The target was a YbhB/YbcL family Raf kinase inhibitor-like protein from the Terrabacteria group.

Target sequence: MKELKLSSPAFQEGGLIPLKHTGYGEDISPEFRLDGLQEGAVSLAIIMNDIDHPIPAYNHWVIWNLPVMTVIPENIPRGPQLESLGNAMQGRGYGKNRYRGPKPPFHWSHRYSYHVYVLDCLLDLPSTAGKRDLLSAMEGHILQQAVLTGHYR

Starting minibinder sequence: MLTKYEILKEALEEIVEENPDLLPPDKSIDERVDYAVDEIDNQVDHELSDDRKEEYKPILRIVIKEFLLQ

The predicted pose of the binder on its target:
Amino acid sequence: MKELKLSSPAFQEGGLIPLKHTGYGEDISPEFRLDGLQEGAVSLAIIMNDIDHPIPAYNHWVIWNLPVMTVIPENIPRGPQLESLGNAMQGRGYGKNRYRGPKPPFHWSHRYSYHVYVLDCLLDLPSTAGKRDLLSAMEGHILQQAVLTGHYR
Amino acid sequence: MLTKYEILKEALEEIVEENPDLLPPDKSIDERVDYAVDEIDNQVDHELSDDRKEEYKPILRIVIKEFLLQ
Repeated sequence: MKELKLSSPAFQEGGLIPLKHTGYGEDISPEFRLDGLQEGAVSLAIIMNDIDHPIPAYNHWVIWNLPVMTVIPENIPRGPQLESLGNAMQGRGYGKNRYRGPKPPFHWSHRYSYHVYVLDCLLDLPSTAGKRDLLSAMEGHILQQAVLTGHYR
Repeated sequence: MLTKYEILKEALEEIVEENPDLLPPDKSIDERVDYAVDEIDNQVDHELSDDRKEEYKPILRIVIKEFLLQ
């Protein structure tokens, strides 16, 4: 059994998320790199949350039906359906049908988790789906998962 | 130093400000509050309890009224 490893050239585990990936900068999604993808992989999904939000684990981003790839590109386009990325779908996180990066209040640092899931199927969800819908649809279909956590203040 | 209430109010202000769909011009304040609670419920791991909703609704009412007066 192969362990999935998730990394980004933008930041290390527990490290500072660069300005360009935050709501104070360009607000574009980071590049992600996967090592250890197993056979049977059909699609990828990402869930991004603000762990330290006063409304706990407040969802920033949901994307699913990404093609299986070892490098998920930076700056995933806005929109409910991404023709350029194998018709991947983006749902209703804090960013409606798009990535929305960290933009925490000034009085403490917030941690943000980027969870990547490797699935054995494509999911049939509308672009109005949120984090709970995505988690429910993935149930029984997750081959591997990994998390990368950064912070911003 | 912010209280728990002030921290929560600031978070709810951010949510309302960044989601203009929550302030449709043809809806009552109560309808907007209900819509905002539903939006928040979609962003969390588990359905909001009645106690949590009771905590958020009065703050959201204040926040939404403030935004509508701007």

Every structure and every effect on binding described here was computed, not measured.

## Candidate 1: E39L and D45G

Replacing the binder's Glu39 and Asp45 had a positive predicted effect, and this candidate became the reference, the design to beat. Glu39, in helix 2, had formed salt bridges with target Arg92 and Lys96, while Leu39 made no steady contact. In the following loop, Gly45 gave up a salt bridge to target Lys131. Meanwhile, new backbone hydrogen bonds linked binder Asn42 to target Arg132 and binder Val44 to target Lys131. A better backbone fit may have outweighed the lost charge pairs.

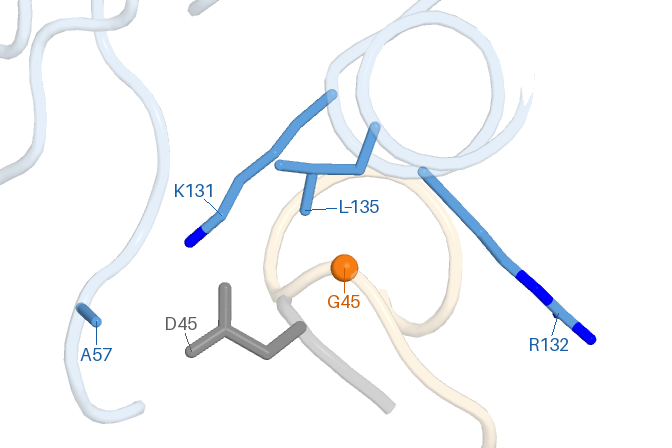
D45G beside target Ala57, Lys131, Arg132 and Leu135, with the old side chain gray, the new one orange and target residues blue. Each close-up shows one of several predicted models, with close polar atoms joined by dashes; only those that persist from model to model count as bonds in the text.

## Candidate 2: E10K and L12F

These helix 1 replacements were together predicted to be helpful, and both entered the reference. Glu10 had rested against target Phe106, whereas Lys10 also reached Pro105. Leu12 had only grazed target Ile55, but the larger Phe12 packed against it. Broader nonpolar contact was a plausible cause, though neither replacement was tested alone.

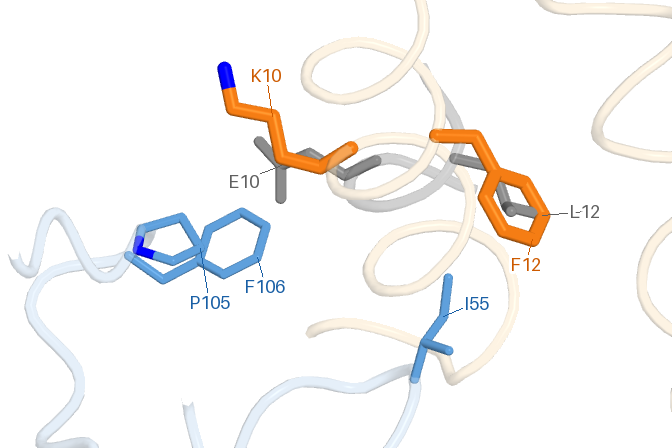
E10K and L12F with target Ile55, Pro105 and Phe106.

## Candidate 3: E47A

The predicted effect of E47A was strongly negative, so the reference stood. Glu47, in the loop after helix 2, had hardly touched target Arg132, yet with alanine the binder could not be placed confidently. So faint a contact did not explain the loss, although longer-range attraction to the arginine may have mattered.

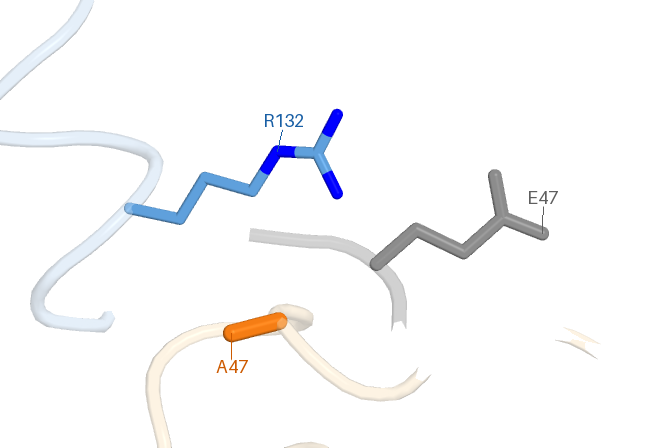
E47A near target Arg132.

## Candidate 4: A11W and G45W

Introducing these two tryptophans was predicted to be very harmful, and they were dropped. The binder's Ala11 had sat against target Pro54, and Gly45 had brushed target Lys131, Arg132 and Leu135. No reliable binding arrangement emerged, perhaps because one or both sites lacked room for a large ring.

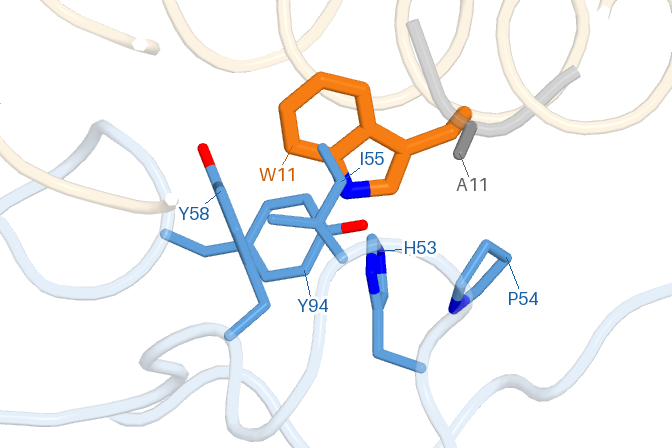
A11W laid onto the reference pose, with target His53, Pro54, Ile55, Tyr58 and Tyr94.

## Candidate 5: Q43V

For Q43V, in helix 2, the predicted effect was sharply negative, and glutamine stayed. Valine preserved the packing against target Tyr58 and the backbone-to-backbone hydrogen bond with Asn59. It could not reproduce the glutamine side chain's hydrogen bonds to the backbone of target Asn59 and Gly93, which suggested that a polar tip mattered here.

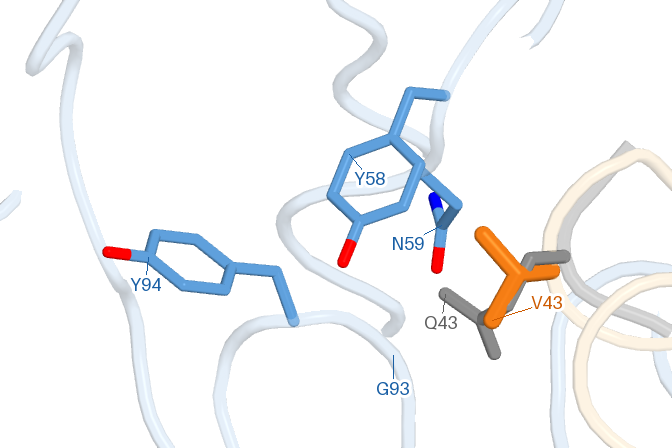
Q43V among target Tyr58, Asn59, Gly93 and Tyr94.

## Candidate 6: L8R

L8R was predicted to be harmless but no improvement, leaving the reference unchanged. Leu8, in helix 1, had packed against target Pro54, while arginine found no stable partner. Elsewhere, binder Glu14 and Ile15 gained contact with target Tyr94, possibly offsetting the loss.

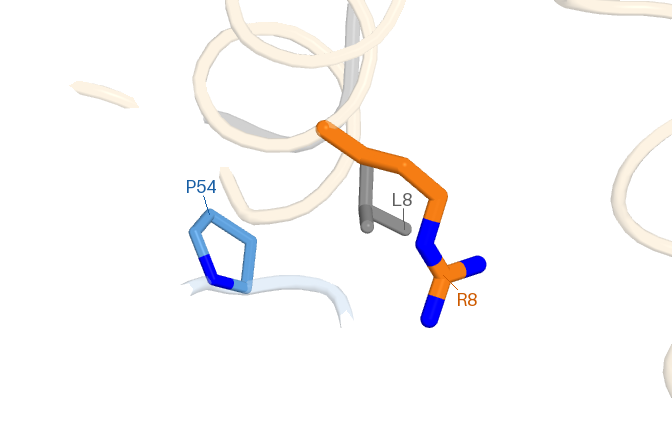
L8R next to target Pro54.

## Candidate 7: D21A

The predicted effect of D21A was neutral, and it was not adopted. Alanine removed the salt bridge between this binder loop position and target Arg92 and put nothing in its place. The pair apparently contributed little, as is common when water competes for surface charges.

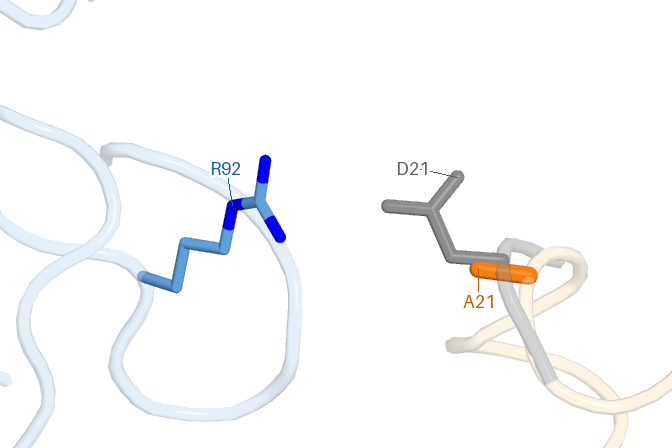
D21A near target Arg92.

## Candidate 8: F12H and Y56R

Together, F12H and Y56R were predicted to be highly harmful and were discarded. Phe12 in helix 1 and Tyr56 in helix 3 had both leaned on target Ile55. With histidine and arginine, the binder's placement became uncertain. More polar side chains probably suited that isoleucine poorly, though their separate effects were unknown.

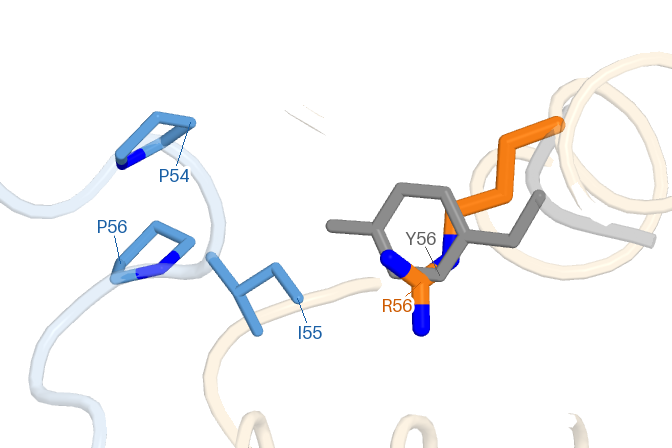
Y56R laid onto the reference pose, with target Pro54, Ile55 and Pro56.

## Candidate 9: E6L and E47L

This pair had a strongly negative predicted effect, and the reference was kept. The binder's Glu6 had no steady target contact and Glu47 only skimmed target Arg132, yet the double leucine variant yielded no dependable complex. The contacts offered little explanation, but the result echoed E47A, which also removed that negative charge.

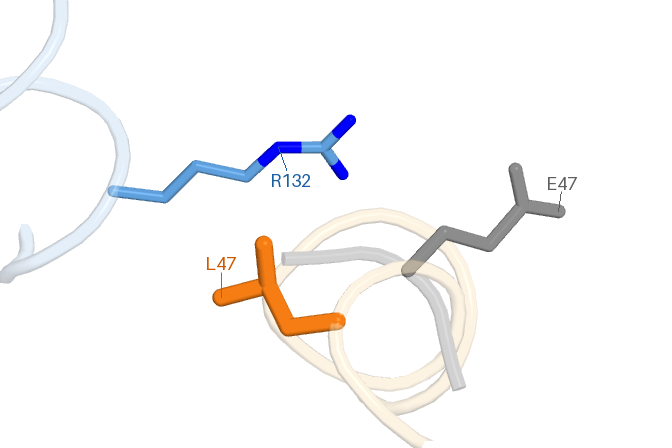
E47L laid onto the reference pose, near target Arg132.

## Candidate 10: N42G

N42G, in helix 2, was predicted to be helpful and gave a new reference. Asn42 had packed against target Gly130 and Arg132 and hydrogen-bonded to Lys131, Arg132 and Asp133. Glycine shed the side-chain contacts but paired its backbone with those of target Lys131 and Arg132. Farther away, binder Glu14 and Ile15 gained packing on target Tyr94, and Glu14 formed a salt bridge with target Arg100. Removing the side chain may have let the whole binder settle more favorably.

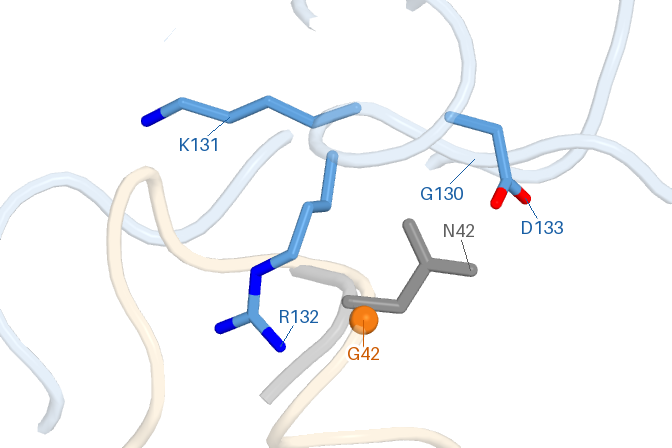
N42G beside target Gly130, Lys131, Arg132 and Asp133.

## Candidate 11: L39D and L48P

The predicted effect of L39D with L48P was heavily negative, and neither was retained. Leu39, which by now packed against target Arg92, gave way to an aspartate that formed a salt bridge with target Lys96. Pro48 lost the leucine's faint contact with target Arg132, and binder Glu14 parted from target Tyr94 and Arg100. Either the lost packing or a proline-stiffened loop could have been responsible.

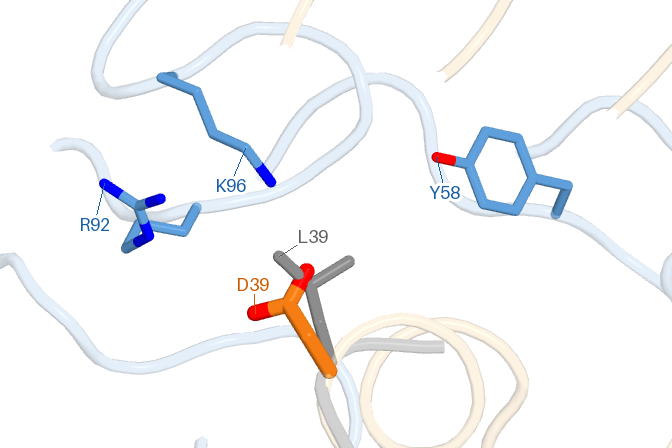
L39D with target Tyr58, Arg92 and Lys96.

## Candidate 12: N19Y and Q43Y

These two tyrosines were predicted to be severely harmful and were set aside. The binder's loop residue Asn19 had hydrogen-bonded to target Arg92 and the Tyr94 backbone. Gln43 had nestled among target Tyr58, Asn59 and Gly93, bonding to the backbone there. The variant had no convincing docked position, plausibly because bulky rings could not mimic the amides.

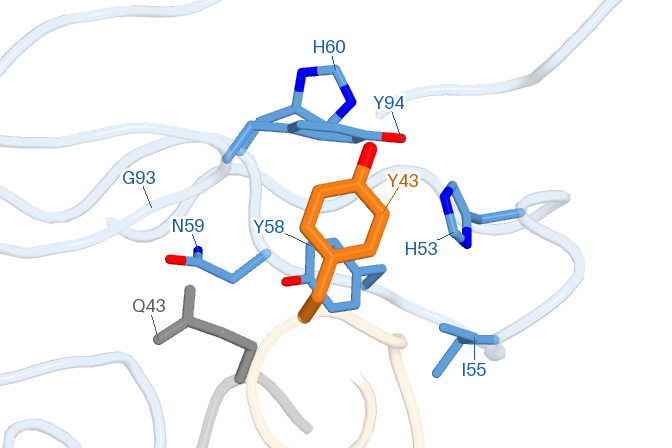
Q43Y laid onto the reference pose, with target residues including Tyr58, Asn59, Gly93 and Tyr94.

## Candidate 13: D41N

D41N had a negative predicted effect, so aspartate remained. Asp41, in helix 2, had held target Arg132 through a salt bridge and a backbone hydrogen bond, whereas asparagine scarcely reached it. Because the two side chains are similar in shape, the charge was probably what counted.

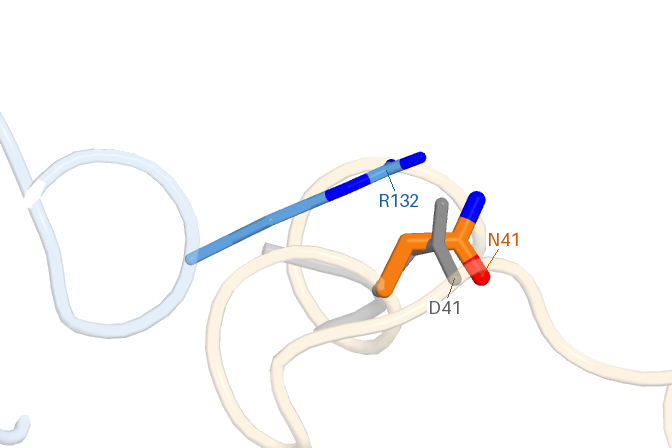
D41N next to target Arg132.

## Candidate 14: L39I and L48F

Combining L39I with L48F was predicted to be very harmful, and the reference held. Leu39 had lain against target Arg92, with Leu48 just touching target Arg132. Both binder positions stayed hydrophobic, yet no trustworthy complex resulted. Shape may have mattered, but as in candidate 11, the two positions could not be separated.

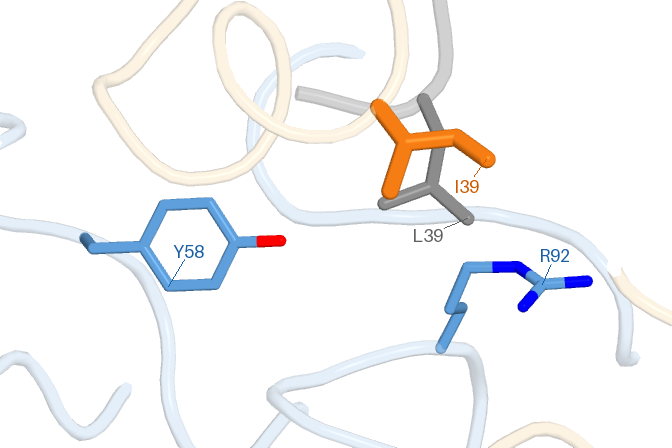
L39I laid onto the reference pose, with target Tyr58 and Arg92.

## Candidate 15: Y56V

Shortening Tyr56 in helix 3 to valine was predicted to be harmful, and the replacement was not kept. The ring had packed against target Ile55, which valine barely reached. Binder Ile40 also lost its packing on target Ile55 and Tyr58, suggesting that the tyrosine supported the surrounding hydrophobic cluster.

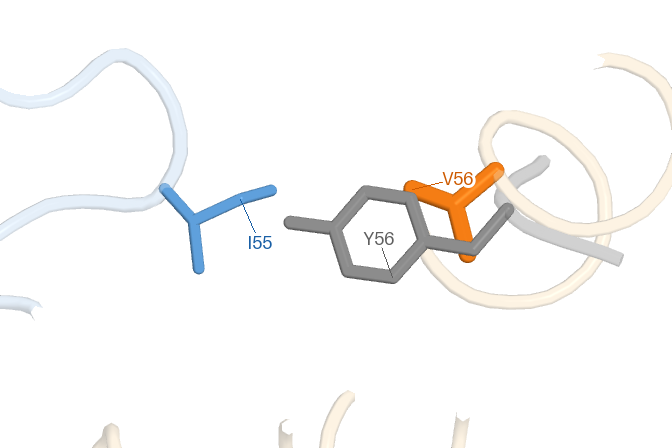
Y56V near target Ile55.

## Candidate 16: E18A

With E18A, the predicted effect was strongly negative, and glutamate was retained. Glu18, in helix 1, had packed against target Tyr94 and Arg100 while forming salt bridges with Arg98 and Arg100. Alanine left the binder's position in doubt, probably because it offered neither the reach nor the charge.

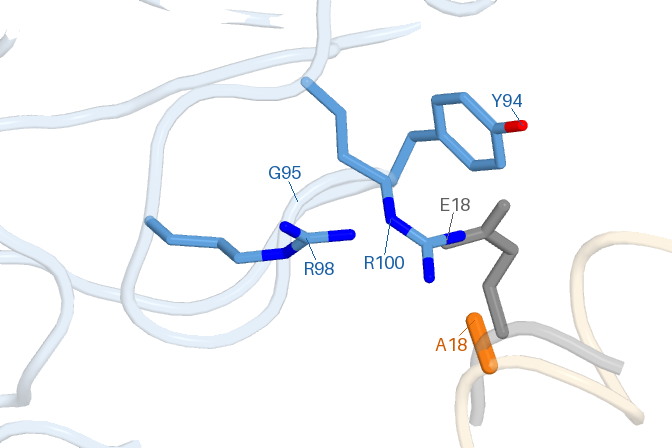
E18A with target Tyr94, Gly95, Arg98 and Arg100.

## The resulting design and the target's preferences

Candidate 10 was the best overall, carrying E10K, L12F, E39L, N42G and D45G. It was predicted to be far better than the starting design, with a confidently modelled interface.

Final sequence: MLTKYEILKKAFEEIVEENPDLLPPDKSIDERVDYAVDLIDGQVGHELSDDRKEEYKPILRIVIKEFLLQ

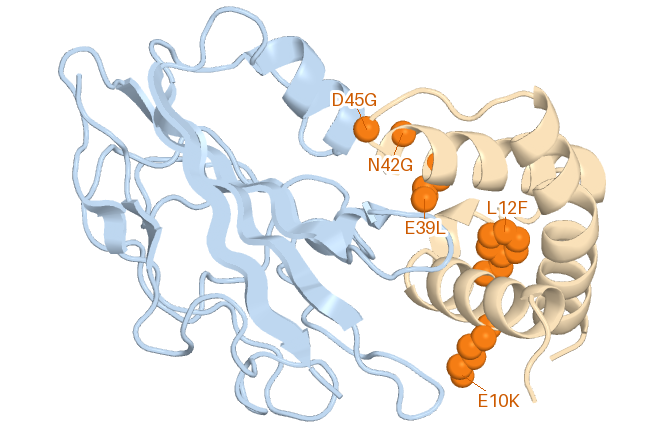
The final complex, with the target pale blue, the binder pale orange and side chains that differ from the start as orange spheres.

The predictions favored nonpolar cover for target Pro54, Ile55 and Tyr58, supplied by binder Ile7, Ala11, Phe12, Ile15, Ile40 and Tyr56, with a large ring preferred at position 56. They favored acidic side chains at binder position 18, facing target Arg98 and Arg100, and at position 41, facing target Arg132. Binder Glu47 also seemed worth keeping, for less clear reasons. Binder position 43 suited glutamine, which could hydrogen-bond to the target backbone around Gly93, and position 42 suited glycine, lying against the backbone of target Lys131 and Arg132.

Salt bridges were not equally valuable: the one from binder Asp21 appeared dispensable, and those from Glu39 and Asp45 were lost in an improved design. The predictions argued against trimming Glu18, Gln43 or Tyr56 and against neutralizing Asp41 or Glu47. On the weaker evidence of paired replacements, they also discouraged bulky rings at binder positions 11, 19, 43 and 45, more polar residues against target Ile55, and disturbing binder Leu39 and Leu48.